# Side-chain changes in a minibinder against a bacterial globin

The target is a bacterial globin domain-containing protein.

Target sequence: MTVQGELLETSFQAIVLHGEAFVTAFYERLFTRFPETRAFFAATDMFEQRKKLQQSLALIVQHMQHPEVLGDMLRELGQRHVTYGIRPEHYPLVGAVLLETFADFLGKHWTQAHHDAWVKGYEAVSSLMLQGTQEPPVA

Starting binder sequence: SNPMMLLVIGFALMIMAAMAKTRKELEEMKKAVEDYLEDVREDRRRARENGLEDDDVVYDFLEFWAENILRELRKRLQ

The predicted pose of the binder on its target:
Amino acid sequence: MTVQGELLETSFQAIVLHGEAFVTAFYERLFTRFPETRAFFAATDMFEQRKKLQQSLALIVQHMQHPEVLGDMLRELGQRHVTYGIRPEHYPLVGAVLLETFADFLGKHWTQAHHDAWVKGYEAVSSLMLQGTQEPPVA
Amino acid sequence: SNPMMLLVIGFALMIMAAMAKTRKELEEMKKAVEDYLEDVREDRRRARENGLEDDDVVYDFLEFWAENILRELRKRLQ
Repeated sequence: MTVQGELLETSFQAIVLHGEAFVTAFYERLFTRFPETRAFFAATDMFEQRKKLQQSLALIVQHMQHPEVLGDMLRELGQRHVTYGIRPEHYPLVGAVLLETFADFLGKHWTQAHHDAWVKGYEAVSSLMLQGTQEPPVA
Repeated sequence: SNPMMLLVIGFALMIMAAMAKTRKELEEMKKAVEDYLEDVREDRRRARENGLEDDDVVYDFLEFWAENILRELRKRLQ
């Protein structure tokens, strides 16, 4: 396990332990970066919405304790995004919200090592998704 | 049948839908989110068939997200 993989794993476990704080930071960052997303939740009880996301993240982190899941997830993600019309320029926007949420969540404990690990991890996701739109290798 | 994958996709679709402005863009996003919702429902069926009923909380959340986005997109396309 690399140091960067260890930082990612530890960050995922902190979400399970402090999920309400992470989800609060997530929606605040999402609404700050993309104010028009507020309209999607205008008639929504945001307390219940945050609880549902918190519960979902806790379960997802449990699944991430199986190392092969991440690799399979990234390959499937690449294959499916073509169907939905997600373009390469959209991944930096998603990445920005996620990275800023973790920085908000960790506060003074957010280090350069955390930043580098998350940027590298997200770039791997983006690269795999772009590869999923390409033809198989030819000899 | 990976709910983490669908969460990331749903997040991307939410941001894209928030950025959609023209009628063409709104119609494209409506189609994309409708297709996503069908895939969420299919993945839930597969998870249940494989005994992964605990994943239902994630699929419930993803459907909720998608339905909220669609409600707003349909309103703007009226």

Nothing here rests on measurement, as every structure and outcome is a prediction.

## Contacts along helices 1 and 3

The first mutant carries p.Leu7Lys, which is predicted to be severely damaging relative to the starting binder, the initial template. Leu7, in binder helix 1, rests against target Ile60, whereas the mutant cannot be placed reliably on the target. Lysine probably brings a charge into a nonpolar contact, where little compensates for its loss of water.

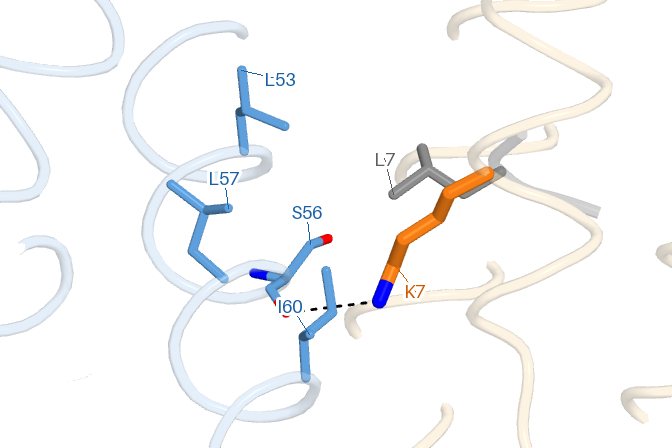
The p.Leu7Lys site, with the old side chain gray, the new one orange, and target Leu53, Ser56, Leu57 and Ile60 blue. The close-ups each come from a single predicted structure, whose polar contacts are dashed; a bond that most other predictions lack is treated as absent in the text.

Combining p.Val58Phe and p.Ile69Met in helix 3 reduces predicted binding. Binder position 58 still meets target Ser56 and Leu59, and position 69 still meets target Phe40. These unchanged partners do not explain the decline, and neither mutation can be blamed individually.

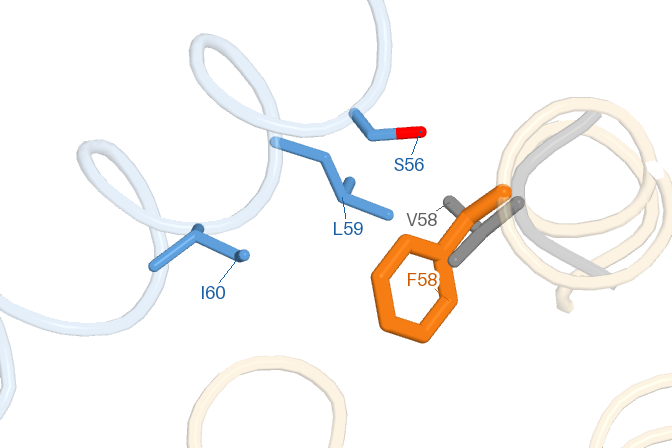
The p.Val58Phe site beside target Ser56, Leu59 and Ile60.

With p.Leu13Gln, the modelled interface deteriorates. Leu13 in helix 1 lies against target Tyr84 and Ile86. Glutamine keeps the Ile86 contact but trades packing against Tyr84 for a hydrogen bond to its backbone, and binder Asp35 also loses touch with that tyrosine. The new bond apparently cannot repay the lost packing.

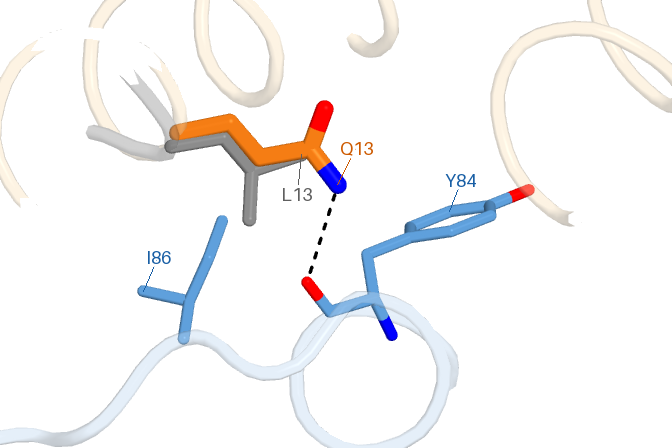
The p.Leu13Gln site with target Tyr84 and Ile86.

The mutant pairing p.Pro3Glu with p.Glu72Gln comes out far behind in the prediction. In the template, Pro3 of helix 1 only grazes target Ile60, while Glu72 of helix 3 lies against target Ala39 and Phe40. The mutant has no dependable bound structure, so the cause remains unclear.

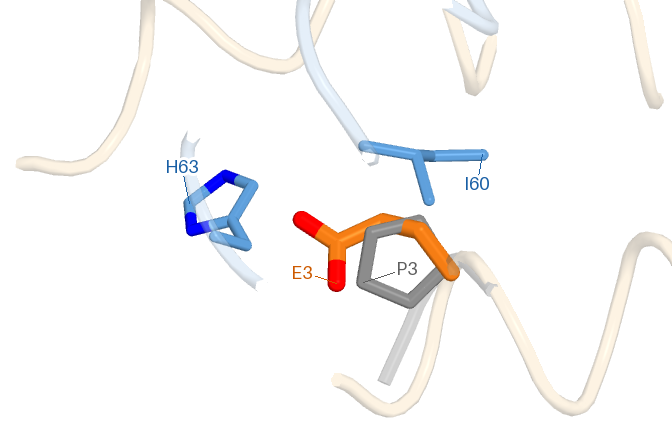
The p.Pro3Glu site, overlaid on the template pose, near target Ile60 and His63.

Introducing p.Ala17Tyr is predicted to be strongly deleterious. The methyl group of Ala17, in helix 1, touches target Phe40, and with tyrosine no convincing complex emerges. A plausible reading is that the space beside Phe40 cannot hold another ring.

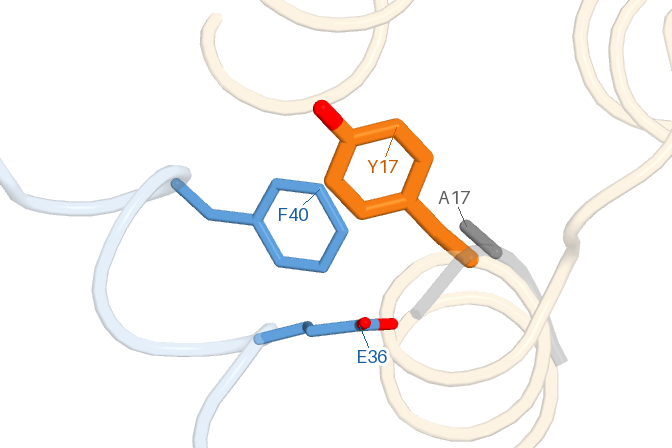
The p.Ala17Tyr mutant on the template pose, with target Glu36 and Phe40.

Predicted binding falls sharply with p.Phe61Arg. Phe61 in helix 3 sits against target Gln49, Lys52 and Leu53, but the mutant's placement is uncertain. Arginine removes a flat hydrophobic surface and would put a positive charge near Lys52, either of which could be costly.

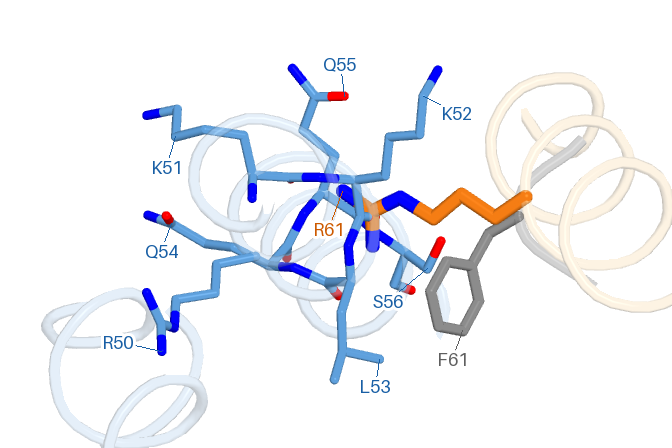
The p.Phe61Arg mutant on the template pose, alongside target residues Arg50 to Ser56.

## Around target Arg80

The mutation p.Asp39Gln is predicted to be highly damaging. From helix 2, Asp39 forms a salt bridge with target Arg80 and both touches and hydrogen-bonds to target Tyr84. The mutant yields no trustworthy binding arrangement. Glutamine is neutral and longer, so it cannot keep the salt bridge and may also misalign the hydrogen bond.

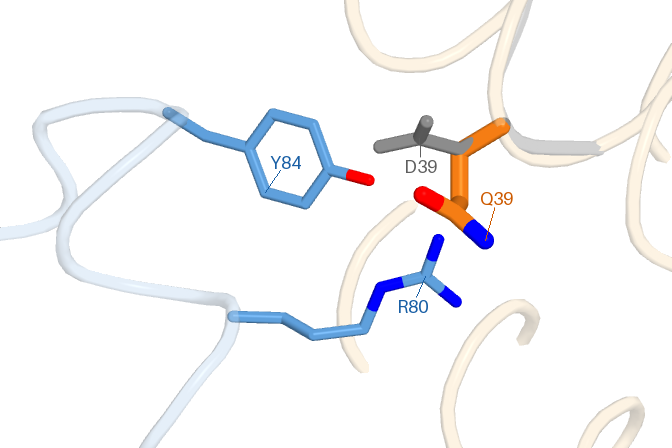
The p.Asp39Gln mutant superimposed on the template pose, with target Arg80 and Tyr84.

The mutation p.Met5Ala is predicted to be beneficial, and this mutant becomes the template. Met5 in helix 1 contacts target Glu76, Leu77 and Arg80. Alanine instead meets target Met73 and Glu76, while binder Ala12 gains contact with target Tyr91. A small residue that favors helices may let helix 1 settle more comfortably than a long, flexible one does.

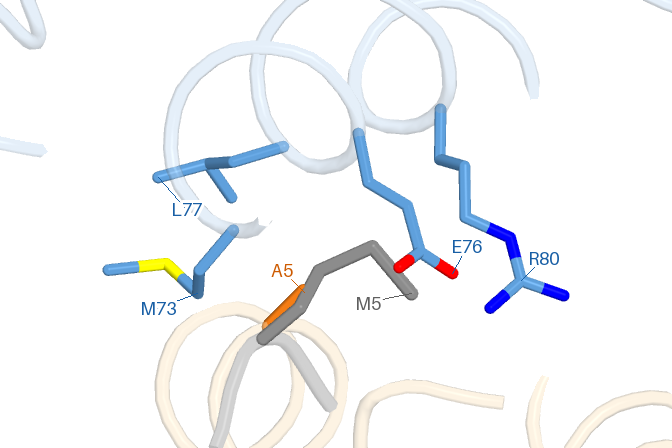
The p.Met5Ala site among target Met73, Glu76, Leu77 and Arg80.

## Around target Phe40

With p.Ala18Glu, predicted binding is greatly reduced. Ala18 in helix 1 nestles against target Glu36, Thr37 and Phe40, and the mutant finds no reliable position on the target. Glutamate probably crowds this spot while bringing its negative charge close to that of Glu36.

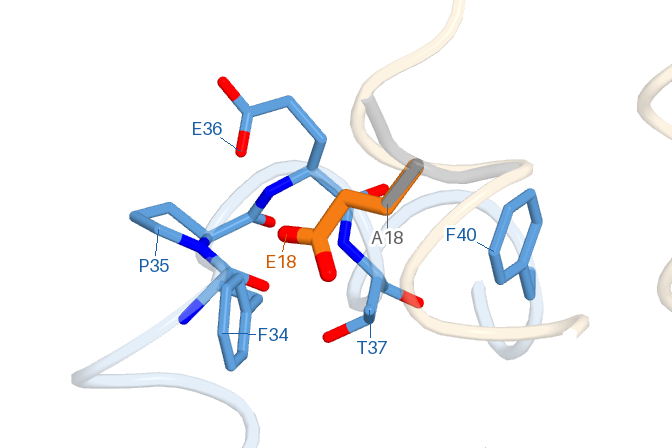
The p.Ala18Glu mutant on the template pose, with target Phe34, Glu36, Thr37 and Phe40.

The modelled interface deteriorates markedly with p.Asn68Tyr. Asn68 in helix 3 hydrogen-bonds to target Thr44, whereas tyrosine merely brushes target Phe40, Ala43 and Thr44. Contacts along helix 1 also shift, with binder Met4 losing target Met64 and binder Met14 and Ile15 gaining target Leu30. The ring seems to give up a polar bond without finding a snug place of its own.

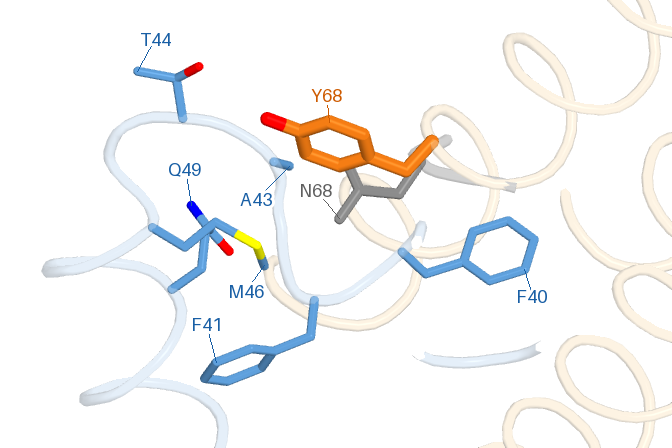
The p.Asn68Tyr site near target Phe40, Ala43 and Thr44.

## The binder's amino-terminal region and the His63 contact on the target

The p.Ile9Phe mutant comes out ahead in the prediction and becomes the template, keeping Ala5. Ile9 in helix 1 touches target Leu77, Tyr84 and Ile86. Phenylalanine gives up Leu77, retains the other two and reaches target Arg80 and Met129. Nearby, binder Asn2 gains a hydrogen bond to the backbone of target Met73 and a contact with target Glu76. The longer reach at position 9 may suit this partly polar, partly hydrophobic site.

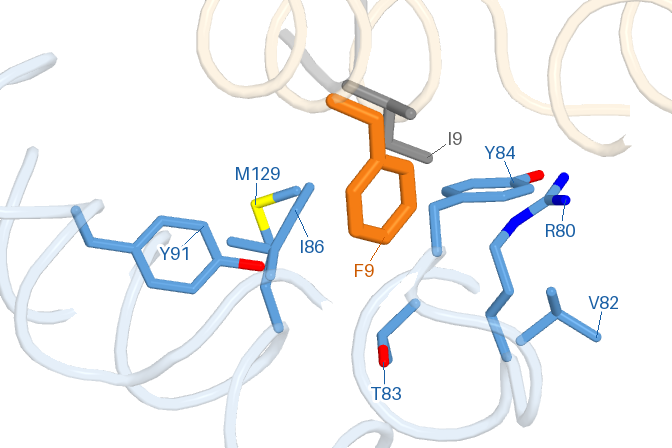
The p.Ile9Phe site with target Arg80, Tyr84, Ile86 and Met129.

Together, p.Ala5Met and p.Asp55Phe are predicted to be deleterious. Binder position 5, which in this template touches target Leu77, keeps that partner. In helix 3, Asp55 lies against target Leu59 and hydrogen-bonds to target His63; phenylalanine touches both, plus target Ile60, but cannot make the bond. Binder Asp43 also loses its salt bridge to target Arg80. This mutant alone cannot show which mutation is responsible.

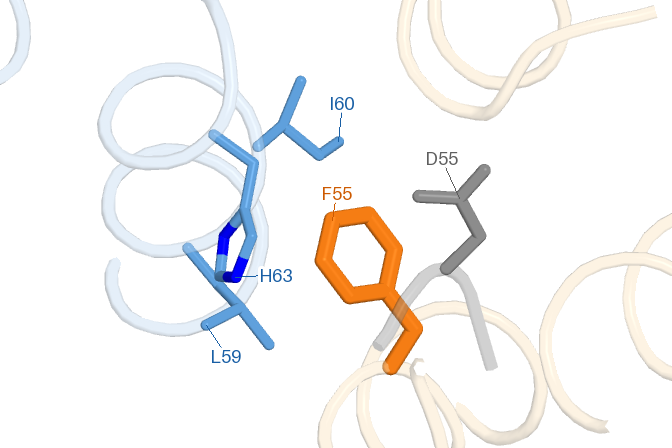
The p.Asp55Phe site in the double mutant, with target Leu59, Ile60 and His63.

On its own, p.Ala5Met reduces predicted binding. Methionine adds target Arg80 to the Leu77 contact, and binder Asp39 regains a salt bridge with that arginine. However, binder Phe9 loses Arg80, and binder Asn2 loses its hold on target Met73 and Glu76. Alanine is thus preferred in two backgrounds, perhaps because methionine disturbs the fit of its neighbors.

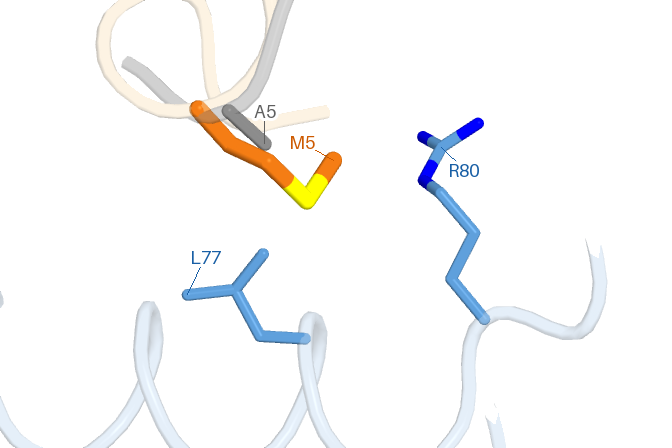
The p.Ala5Met site beside target Leu77 and Arg80.

The single mutant p.Asp55Phe comes out behind in the prediction. The ring rests against target Leu59 and His63, but the hydrogen bond to His63 is gone, and binder Val8 and Phe9 both lose target Met129. Both mutants with Phe55 suggest that a polar partner for this histidine is worth more than extra hydrophobic surface.

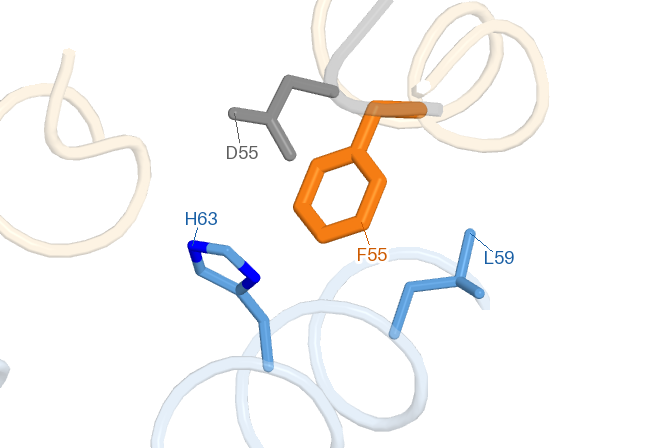
The p.Asp55Phe site in the single mutant, with target Leu59 and His63.

The mutation p.Ser1His is predicted to be damaging. Ser1, in the binder's terminal loop, hardly reaches target Glu76, and histidine finds no lasting partner. The cost may be indirect, since the adjacent Asn2 loses its hydrogen bond to target Met73 and its contact with Glu76.

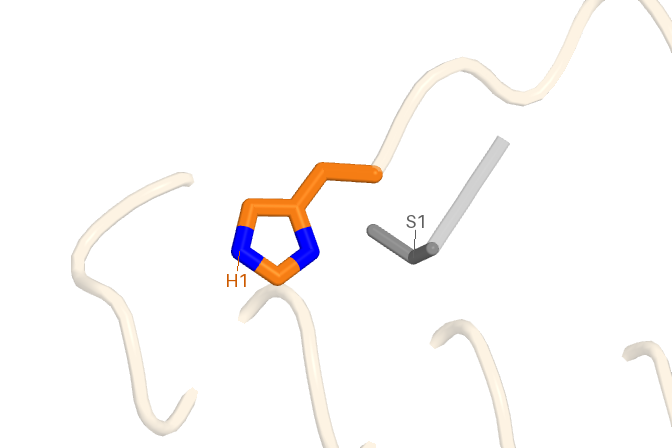
The p.Ser1His site, with the template laid onto the mutant's pose and no target residue close enough to draw.

## Around target Tyr84 and Lys52

Combining p.Phe9Gln with p.Phe64Asp improves predicted binding, and both mutations enter the template. Gln9 keeps the ring's contacts with target Arg80, Tyr84, Ile86 and Met129, and adds hydrogen bonds to Arg80 and the backbone of target Val82. In helix 3, Phe64 lies against target Thr44 and Gln49, whereas aspartate forms a salt bridge with target Lys52. The gain comes even though binder Asp43 loses its salt bridge to Arg80. Each new side chain plausibly satisfies polar groups that phenylalanine cannot, but their contributions cannot be separated.

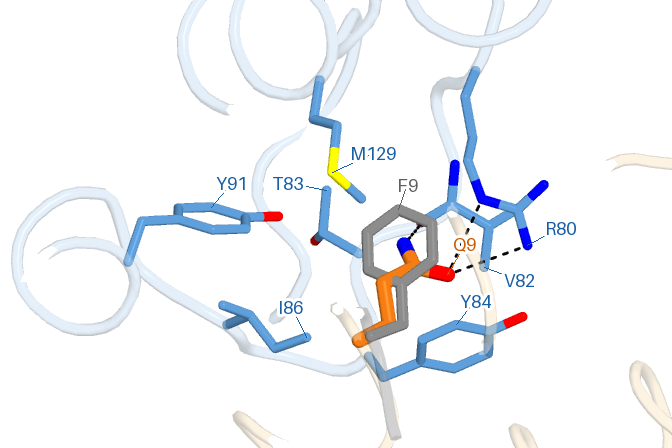
The p.Phe9Gln site with target Arg80, Val82, Tyr84, Ile86 and Met129.

With p.Asp35Trp, the modelled interface deteriorates. Asp35 in helix 2 touches target Tyr84, and tryptophan extends this contact to target Thr83. Elsewhere, binder Asn2 loses target Met73 and Glu76, and binder Ala5 exchanges target Arg80 for Leu77. The bulky ring may gain its local contact at the expense of how helix 1 sits.

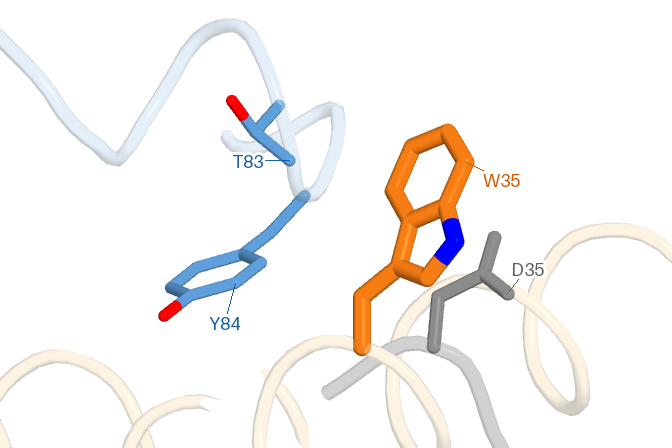
The p.Asp35Trp site beside target Thr83 and Tyr84.

## The interface as a whole

The best design carries p.Met5Ala, p.Ile9Gln and p.Phe64Asp relative to the starting binder, and comes out far ahead of it in the prediction.

Its sequence is: SNPMALLVQGFALMIMAAMAKTRKELEEMKKAVEDYLEDVREDRRRARENGLEDDDVVYDFLEDWAENILRELRKRLQ

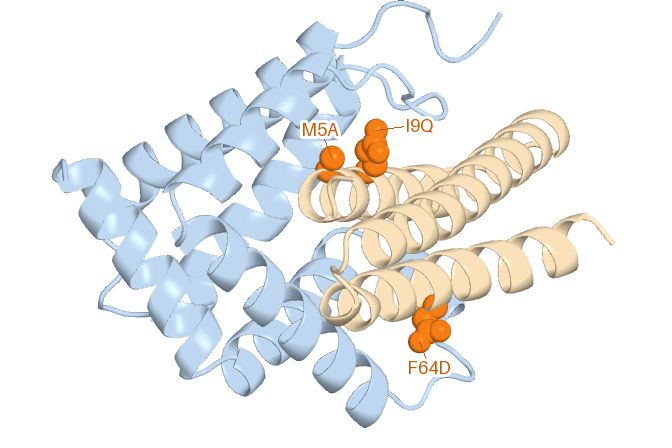
The final complex, with the target pale blue, the binder pale orange, and the side chains from p.Met5Ala, p.Ile9Gln and p.Phe64Asp as orange spheres.

The predictions favor a largely hydrophobic face on binder helix 1, with Leu7 against target Ile60 and Leu13 against target Tyr84 and Ile86. Binder Phe11, Met14 and Ile15, along with Trp65 in helix 3, also meet hydrophobic target residues, although no mutant tests them. Small side chains are favored at binder positions 5, 17 and 18, and phenylalanine is favored over arginine at 61.

Around this core, the predictions favor well-matched polar groups: binder Asp39 by target Tyr84 and Arg80, binder Asp55 by target His63, and asparagine rather than tyrosine at binder position 68. Binder position 9 does best with a side chain that reaches target Arg80 and Met129, and the preferred combination pairs a hydrogen-bonding Gln9 with Asp64 facing target Lys52.

The models argue against putting charge at binder positions 7, 18 or 61, enlarging the closely packed alanines, or replacing the polar residues at 35, 55 and 68 with aromatic rings. They also favor leaving binder Asn2 bonded to the backbone of target Met73, a link lost in several mutants that fall behind.